The target is a DUF971 domain-containing protein from Paraburkholderia.

Target sequence: MNTPLEVRNAPDALSLVWPSGETQRFAHADLRRACPCAACRSARLGGNTLEIAEAIRVREIAPMGYGVQLVFSDGHDRGIFPWRWFEQFDARR

Starting binder sequence: QLHQHFNFKVMAEDLADTLKEDPEEGKEDLAAAVSSMSEKEIDQFADAFVKYAKDDKEVLGKIIGVIMELMKDNPELYQLVLDKVLEKIKKYQ

This is the structural model for those sequences.
Amino acid sequence: MNTPLEVRNAPDALSLVWPSGETQRFAHADLRRACPCAACRSARLGGNTLEIAEAIRVREIAPMGYGVQLVFSDGHDRGIFPWRWFEQFDARR
Amino acid sequence: QLHQHFNFKVMAEDLADTLKEDPEEGKEDLAAAVSSMSEKEIDQFADAFVKYAKDDKEVLGKIIGVIMELMKDNPELYQLVLDKVLEKIKKYQ
Repeated sequence: MNTPLEVRNAPDALSLVWPSGETQRFAHADLRRACPCAACRSARLGGNTLEIAEAIRVREIAPMGYGVQLVFSDGHDRGIFPWRWFEQFDARR
Repeated sequence: QLHQHFNFKVMAEDLADTLKEDPEEGKEDLAAAVSSMSEKEIDQFADAFVKYAKDDKEVLGKIIGVIMELMKDNPELYQLVLDKVLEKIKKYQ
């Protein structure tokens, strides 16, 4: 499992830098819509579309060994994004 | 920078909920989590998980089943995980 060298929370996006030198950038709202927590995953599997404000922001970043917890400005704090989630993202395009 | 403080409460609660709704995703999350943990961190995780799930025999059964499945590929690690989970089940009876 690859772990990024850096995770930066900019005002408009989250940025990751990988050991390969590759970089990724995600809008905060895109991360909130894609939150992989149990509740959010269940809602998506049920066909429900979450209405997420474009003004939403990542308020806090709490790195863990296998991923990062993101706390959002709407109070949602259950989202732990495994590093594999970020690695697999490019495969979906 | 990426060496950090685990939030075992949030991690354990999300894993328990994921195991109920999507056991295969719960298996991947458990494997990712414990593969980056020390024995002390596995103990703290097991404590948080069982404390949360102590009254839910379905969830306790699911994590034991997933641990046994993962043990086929890494018997030493998942024997430790199993031992800690069983220890906490006795603790919280």

Every structure and outcome here is a model's prediction, and none is a laboratory measurement.

Q: In the binder's first helix, D14 rests against target C37 and hydrogen-bonds to the backbone of target A38. In its second helix, A32 touches target Y66. What does D14L/A32I do?

A: It is expected to hurt, so the starting design remains the baseline. The model cannot place this candidate with confidence. Leucine cannot make the aspartate's hydrogen bond, and isoleucine may crowd target Y66, but either mutation could be responsible.

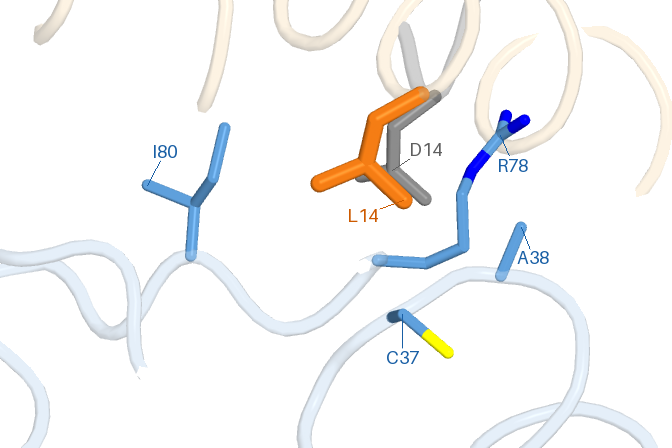
D14L laid onto the earlier pose near target C37, A38, R78 and I80, with the old side chain gray, the new one orange and target residues blue. The close-ups each come from a single predicted structure, whose polar contacts are dashed; some don't hold up in repeat predictions, and the text doesn't count them.

Q: Binder D17, a helical turn beyond D14 and its hydrogen bond, only grazes target A38 and R78. How does D14L/D17K fare?

A: This pair is also expected to hurt and is dropped, again with no reliable placement. D14L is the shared mutation, which casts suspicion on it, though a lysine near the positive target R78 could be unfavorable too.

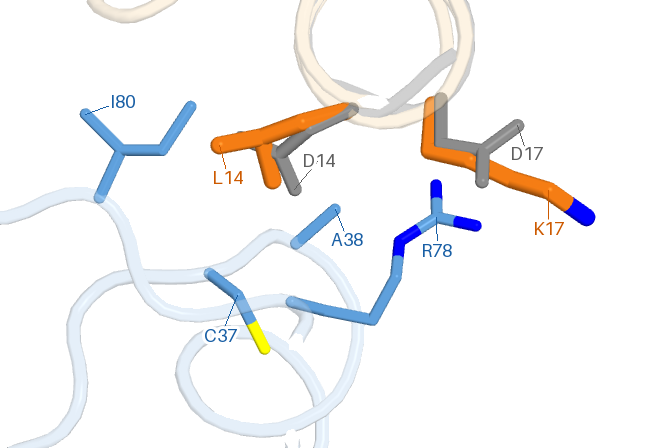
D14L/D17K laid onto the earlier pose beside target C37, A38, R78 and I80.

Q: Q4, in the binder's opening loop, brushes target P63, M64 and G65. E25, in the second helix, lies against target R41 and forms salt bridges with it and target R84. What comes of Q4N/E25L?

A: The pair is expected to help and becomes the baseline. Binder N4 has no persistent contact, while L25 gives up both salt bridges but still leans on target R41. Those bridges seem dispensable, although the contacts do not explain the gain or show which mutation supplies it.

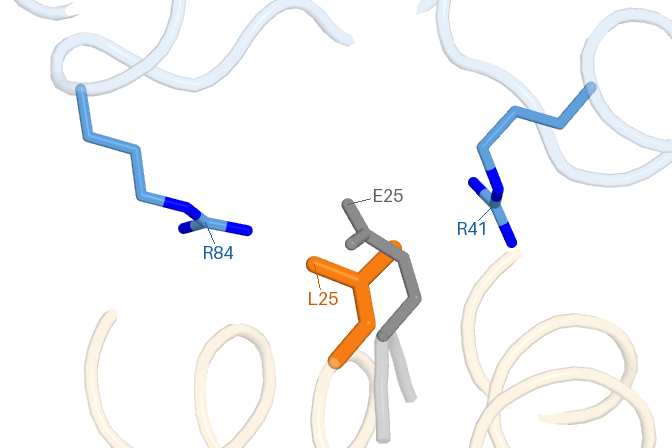
E25L with target R41 and R84.

Q: Binder N4 now has no lasting partner, and D14 still meets target C37 and the A38 backbone. What about N4Q/D14Q?

A: It is expected to hurt badly, and the baseline stays. No dependable pose emerges. Glutamine can form hydrogen bonds, but it is longer than aspartate and uncharged, so it may fit position 14 poorly. Undoing Q4N may also contribute.

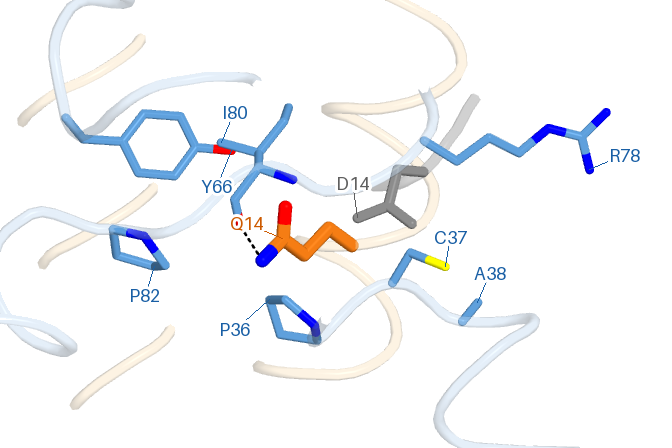
D14Q among target residues including C37, A38, Y66, R78 and I80.

Q: Q1, at the tip of the binder's opening loop, makes no regular contact with the target. Does Q1H matter?

A: It is expected to make little difference and is not kept. The histidine finds no partner either, as might be expected at a free chain end.

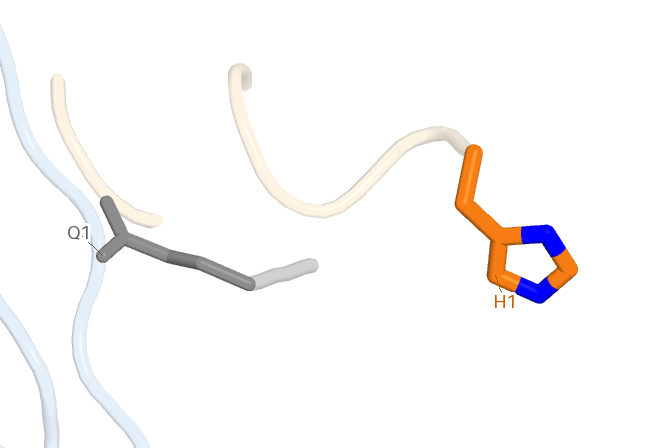
Q1H with the old binder laid onto the new pose and no target residue near enough to draw.

Q: D29, in the binder's second helix, forms a salt bridge with target R84. What happens with D29Y?

A: This mutation is expected to help, and it joins the baseline. The tyrosine settles against target Y66 and P82. The binder's loop gains contacts too: L2 reaches target P4, N4 hydrogen-bonds to the target G65 backbone, and N7 meets target M64. Binder M11 loses touch with target Y66. An aromatic ring probably covers this tyrosine and proline patch more usefully than an exposed charge pair serves the interface.

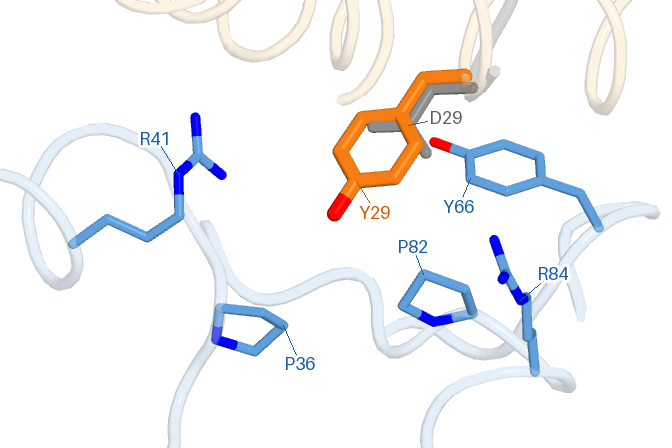
D29Y with target P36, R41, Y66, P82 and R84.

Q: Binder L2 nestles among target P4, E6, V7, P63 and W83. E21, in the first helix, pairs with target R41, and E28, in the second, with target R84. How does L2I/E21R/E28N turn out?

A: It is expected to hurt a great deal and is discarded. The binder's position becomes uncertain. Isoleucine branches closer to the backbone and may fit the leucine's pocket poorly, R21 would face another positive charge, and N28 cannot form a salt bridge. Their separate costs are unknown.

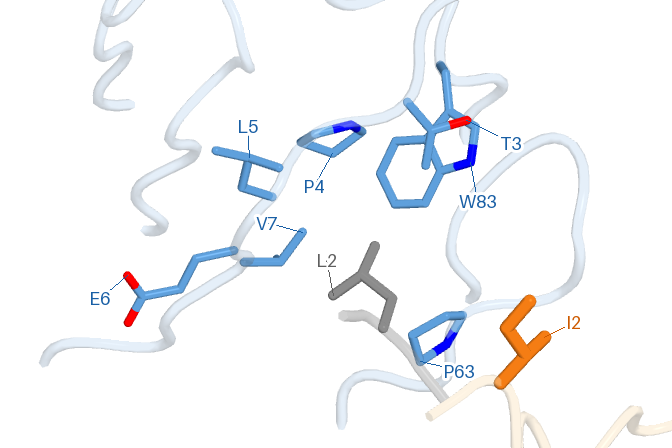
L2I laid onto the earlier pose among target residues including P4, E6, V7, P63 and W83.

Q: A33, in the binder's second helix, touches target Y66. What is the effect of A33F?

A: The larger side chain is expected to hurt, so alanine stays. F33 still touches target Y66, but binder Y29 loses target P82 and binder N7 loses target M64. The added bulk may nudge its neighbors out of place.

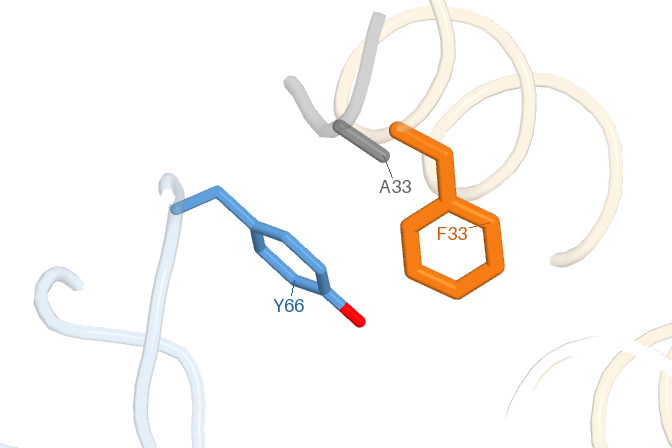
A33F beside target Y66.

Q: Binder N7, in the loop, lies against target M64. In the first helix, E13 forms a salt bridge with target R78, and D14 meets target C37 and A38. What does N7S/E13N/D14S bring?

A: The trio is expected to hurt severely and is set aside. The model offers no trustworthy arrangement. Removing negative charge near target R78 is a plausible cause, as is shortening the side chains at 7 and 14. Every D14 replacement has fared poorly, but always alongside other mutations.

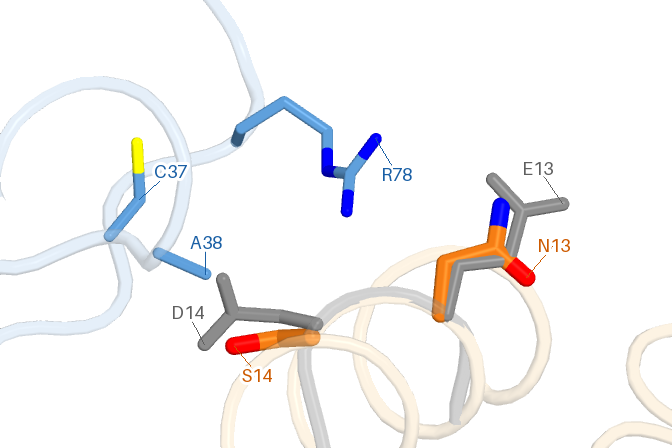
D14S/E13N laid onto the earlier pose near target C37, A38 and R78.

Q: In the present baseline, binder Q1 just skims target L5. What does Q1H do in this setting?

A: The expected effect is neutral, and the baseline is unchanged. Histidine skims target L5 in the same way, apparently too lightly to matter.

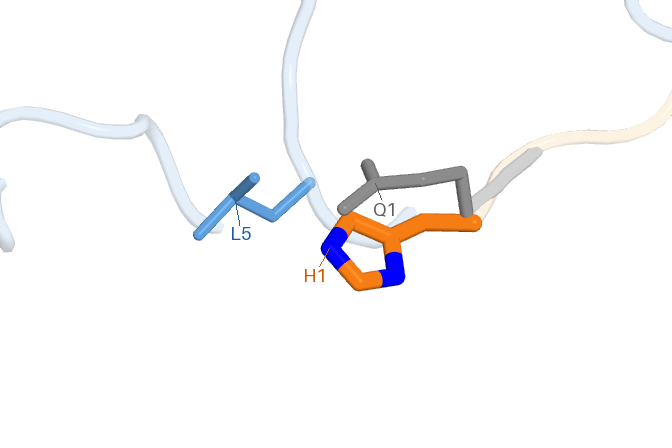
Q1H next to target L5.

Q: F6, in the binder's loop, rests on target M64. How does F6Y compare?

A: It is expected to leave things about level and is not adopted. Y6 keeps that contact, so the ring seems to do the work with or without a hydroxyl. Target Y66 regains binder M11 but loses binder Y29.

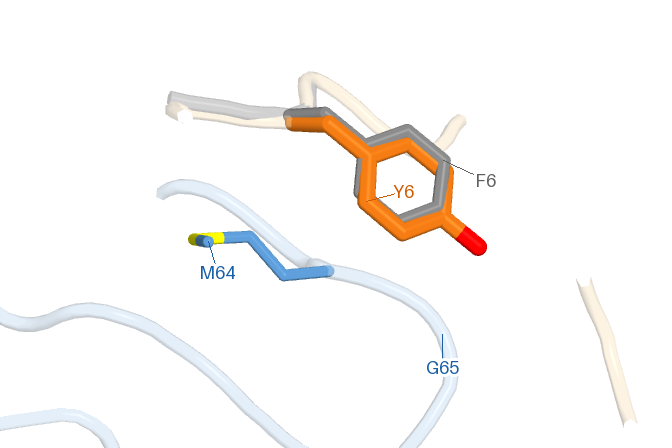
F6Y with target M64 and G65.

Q: Binder N4 now touches target M64 and hydrogen-bonds to the target G65 backbone. What follows from N4Q alone?

A: It is expected to hurt, and asparagine is retained. Q4 loses the hydrogen bond and merely brushes target P63 and G65. Binder L2 also loses target P4, although M11 gains target Y66 and I80. The extra methylene probably puts the amide out of register with the target backbone. This suggests Q4N contributed to the earlier gain from Q4N/E25L.

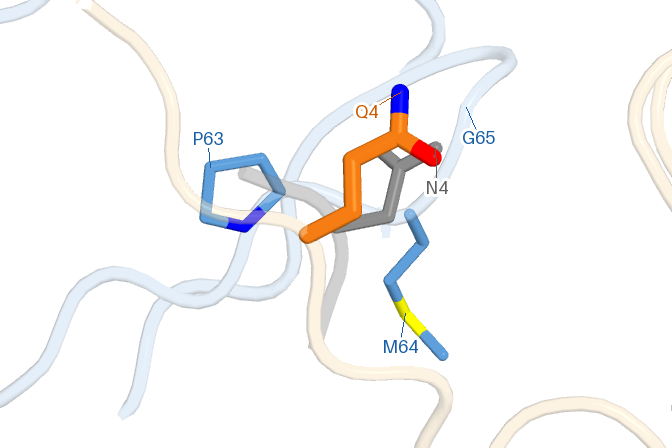
N4Q with target P63, M64 and G65.

Q: Binder E28 forms a salt bridge with target R84. Does E28Y change the picture?

A: No real change is expected, so E28 remains. The tyrosine lies against target R84, and binder M11 picks up target I80. Contact between ring and arginine may roughly make up for the missing charge pair.

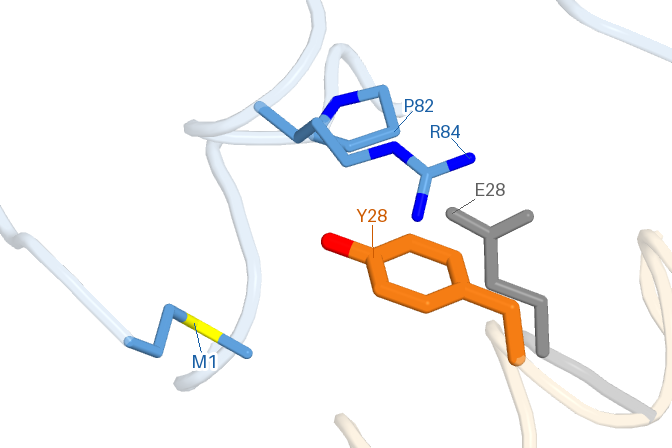
E28Y with target M1, P82 and R84.

Q: Binder Q1 skims target L5, F6 rests on target M64, and G26, in the second helix, has no stable contact with the target. What does Q1H/F6Y/G26F do?

A: It is expected to help greatly, and all three mutations enter the baseline. H1 and Y6 keep the old contacts, and F26 has no lasting one. Binder N4 gains target P63 and M11 gains target Y66, while K9 comes close to the similarly charged target R78. Binder D14 lets go of target C37 and A38, and D17 loses a salt bridge to target R78.

Q1H and F6Y were each neutral alone, which points to G26F or to the combination. Replacing a flexible glycine may steady the helix or fill space within the binder, but the interface contacts do not settle this.

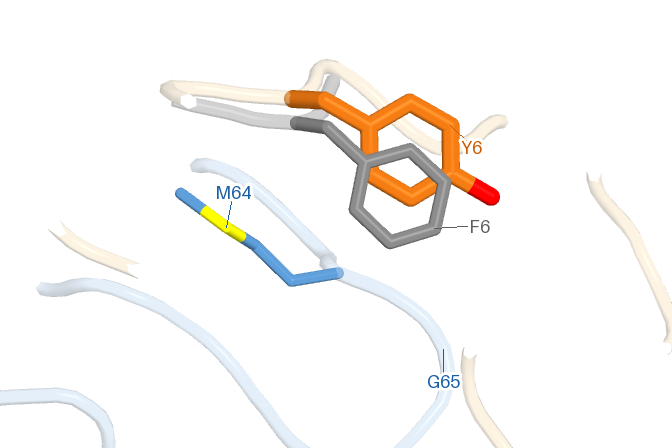
F6Y beside target M64 and G65.

Q: Binder L2 sits among target P4, E6, V7 and W83. E21 pairs with target R41, while E28 touches target M1 and pairs with target R84. How does L2A/E21D/E28A fare?

A: It is expected to hurt heavily and is not carried forward. Neither alanine holds a contact, and D21 only grazes target S42. The binder shifts: D14 returns to target C37 and A38, and T18 hydrogen-bonds to target R41. Binder N4 loses target P63, V10 loses target I80, and K9 moves away from target R78. The shorter side chains probably cannot fill the pocket or reach the arginines, though no single mutation can be blamed.

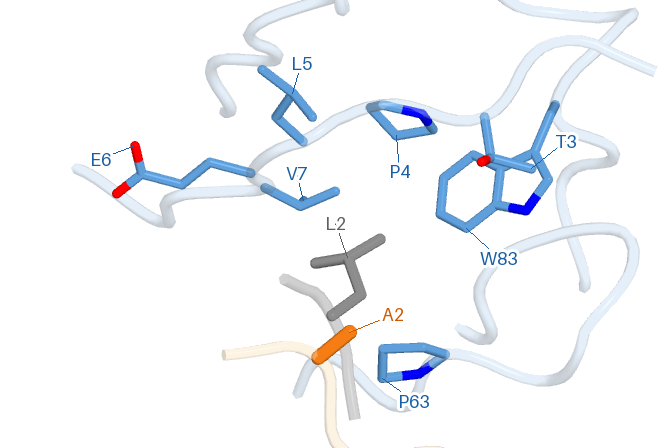
L2A among target residues including P4, E6, V7, P63 and W83.

Q: Binder L25 now leans on target R84. What happens with L25E, which restores the starting residue?

A: The reversal is expected to help and becomes the baseline. E25 makes no steady contact with the target, so restored salt bridges are not the explanation. Glutamate may suit an exposed position near the target's arginines better than leucine does, but the contacts leave the reason open.

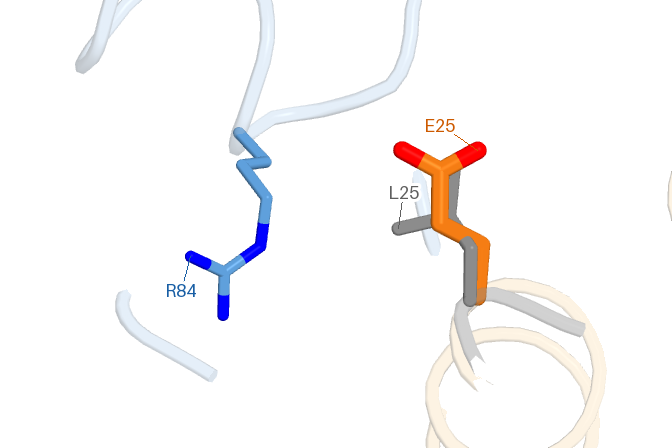
L25E near target R84.

This last baseline is the best design overall. It carries Q1H/Q4N/F6Y/G26F/D29Y and is predicted to be far better than the start, with a confidently modelled interface.

Final binder sequence: HLHNHYNFKVMAEDLADTLKEDPEEFKEYLAAAVSSMSEKEIDQFADAFVKYAKDDKEVLGKIIGVIMELMKDNPELYQLVLDKVLEKIKKYQ

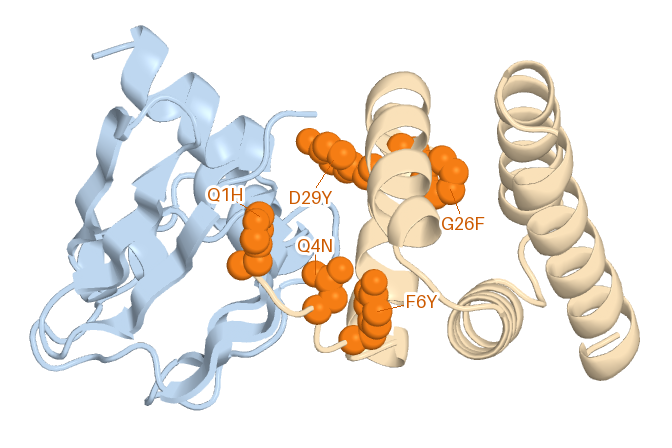
The whole final complex, with the target pale blue, the binder pale orange and side chains that differ from the start as orange spheres.

The predictions favor a binder whose opening loop follows target P63 to G65. Leucine at 2 fits beside target V7, P63 and W83, asparagine at 4 reaches the target G65 backbone, and either phenylalanine or tyrosine at 6 covers target M64. Around target Y66, they favor tyrosine at binder position 29, supported by M11, L15 and A32, with alanine preferred to phenylalanine at 33.

Acidic binder residues face the target's arginines: E13 with R78, E21 with R41, and E28 with R84, though tyrosine does about as well at 28. Binder D14, which ends up hydrogen-bonded to target Y66, appears worth keeping. Without steady target contacts, glutamate is favored at 25 in the final setting, and phenylalanine at 26 probably helps.

The predictions argue against glutamine at 4 and a bulky ring at 33. They also discourage replacing L2, D14 or E21, although that evidence comes only from combined mutations.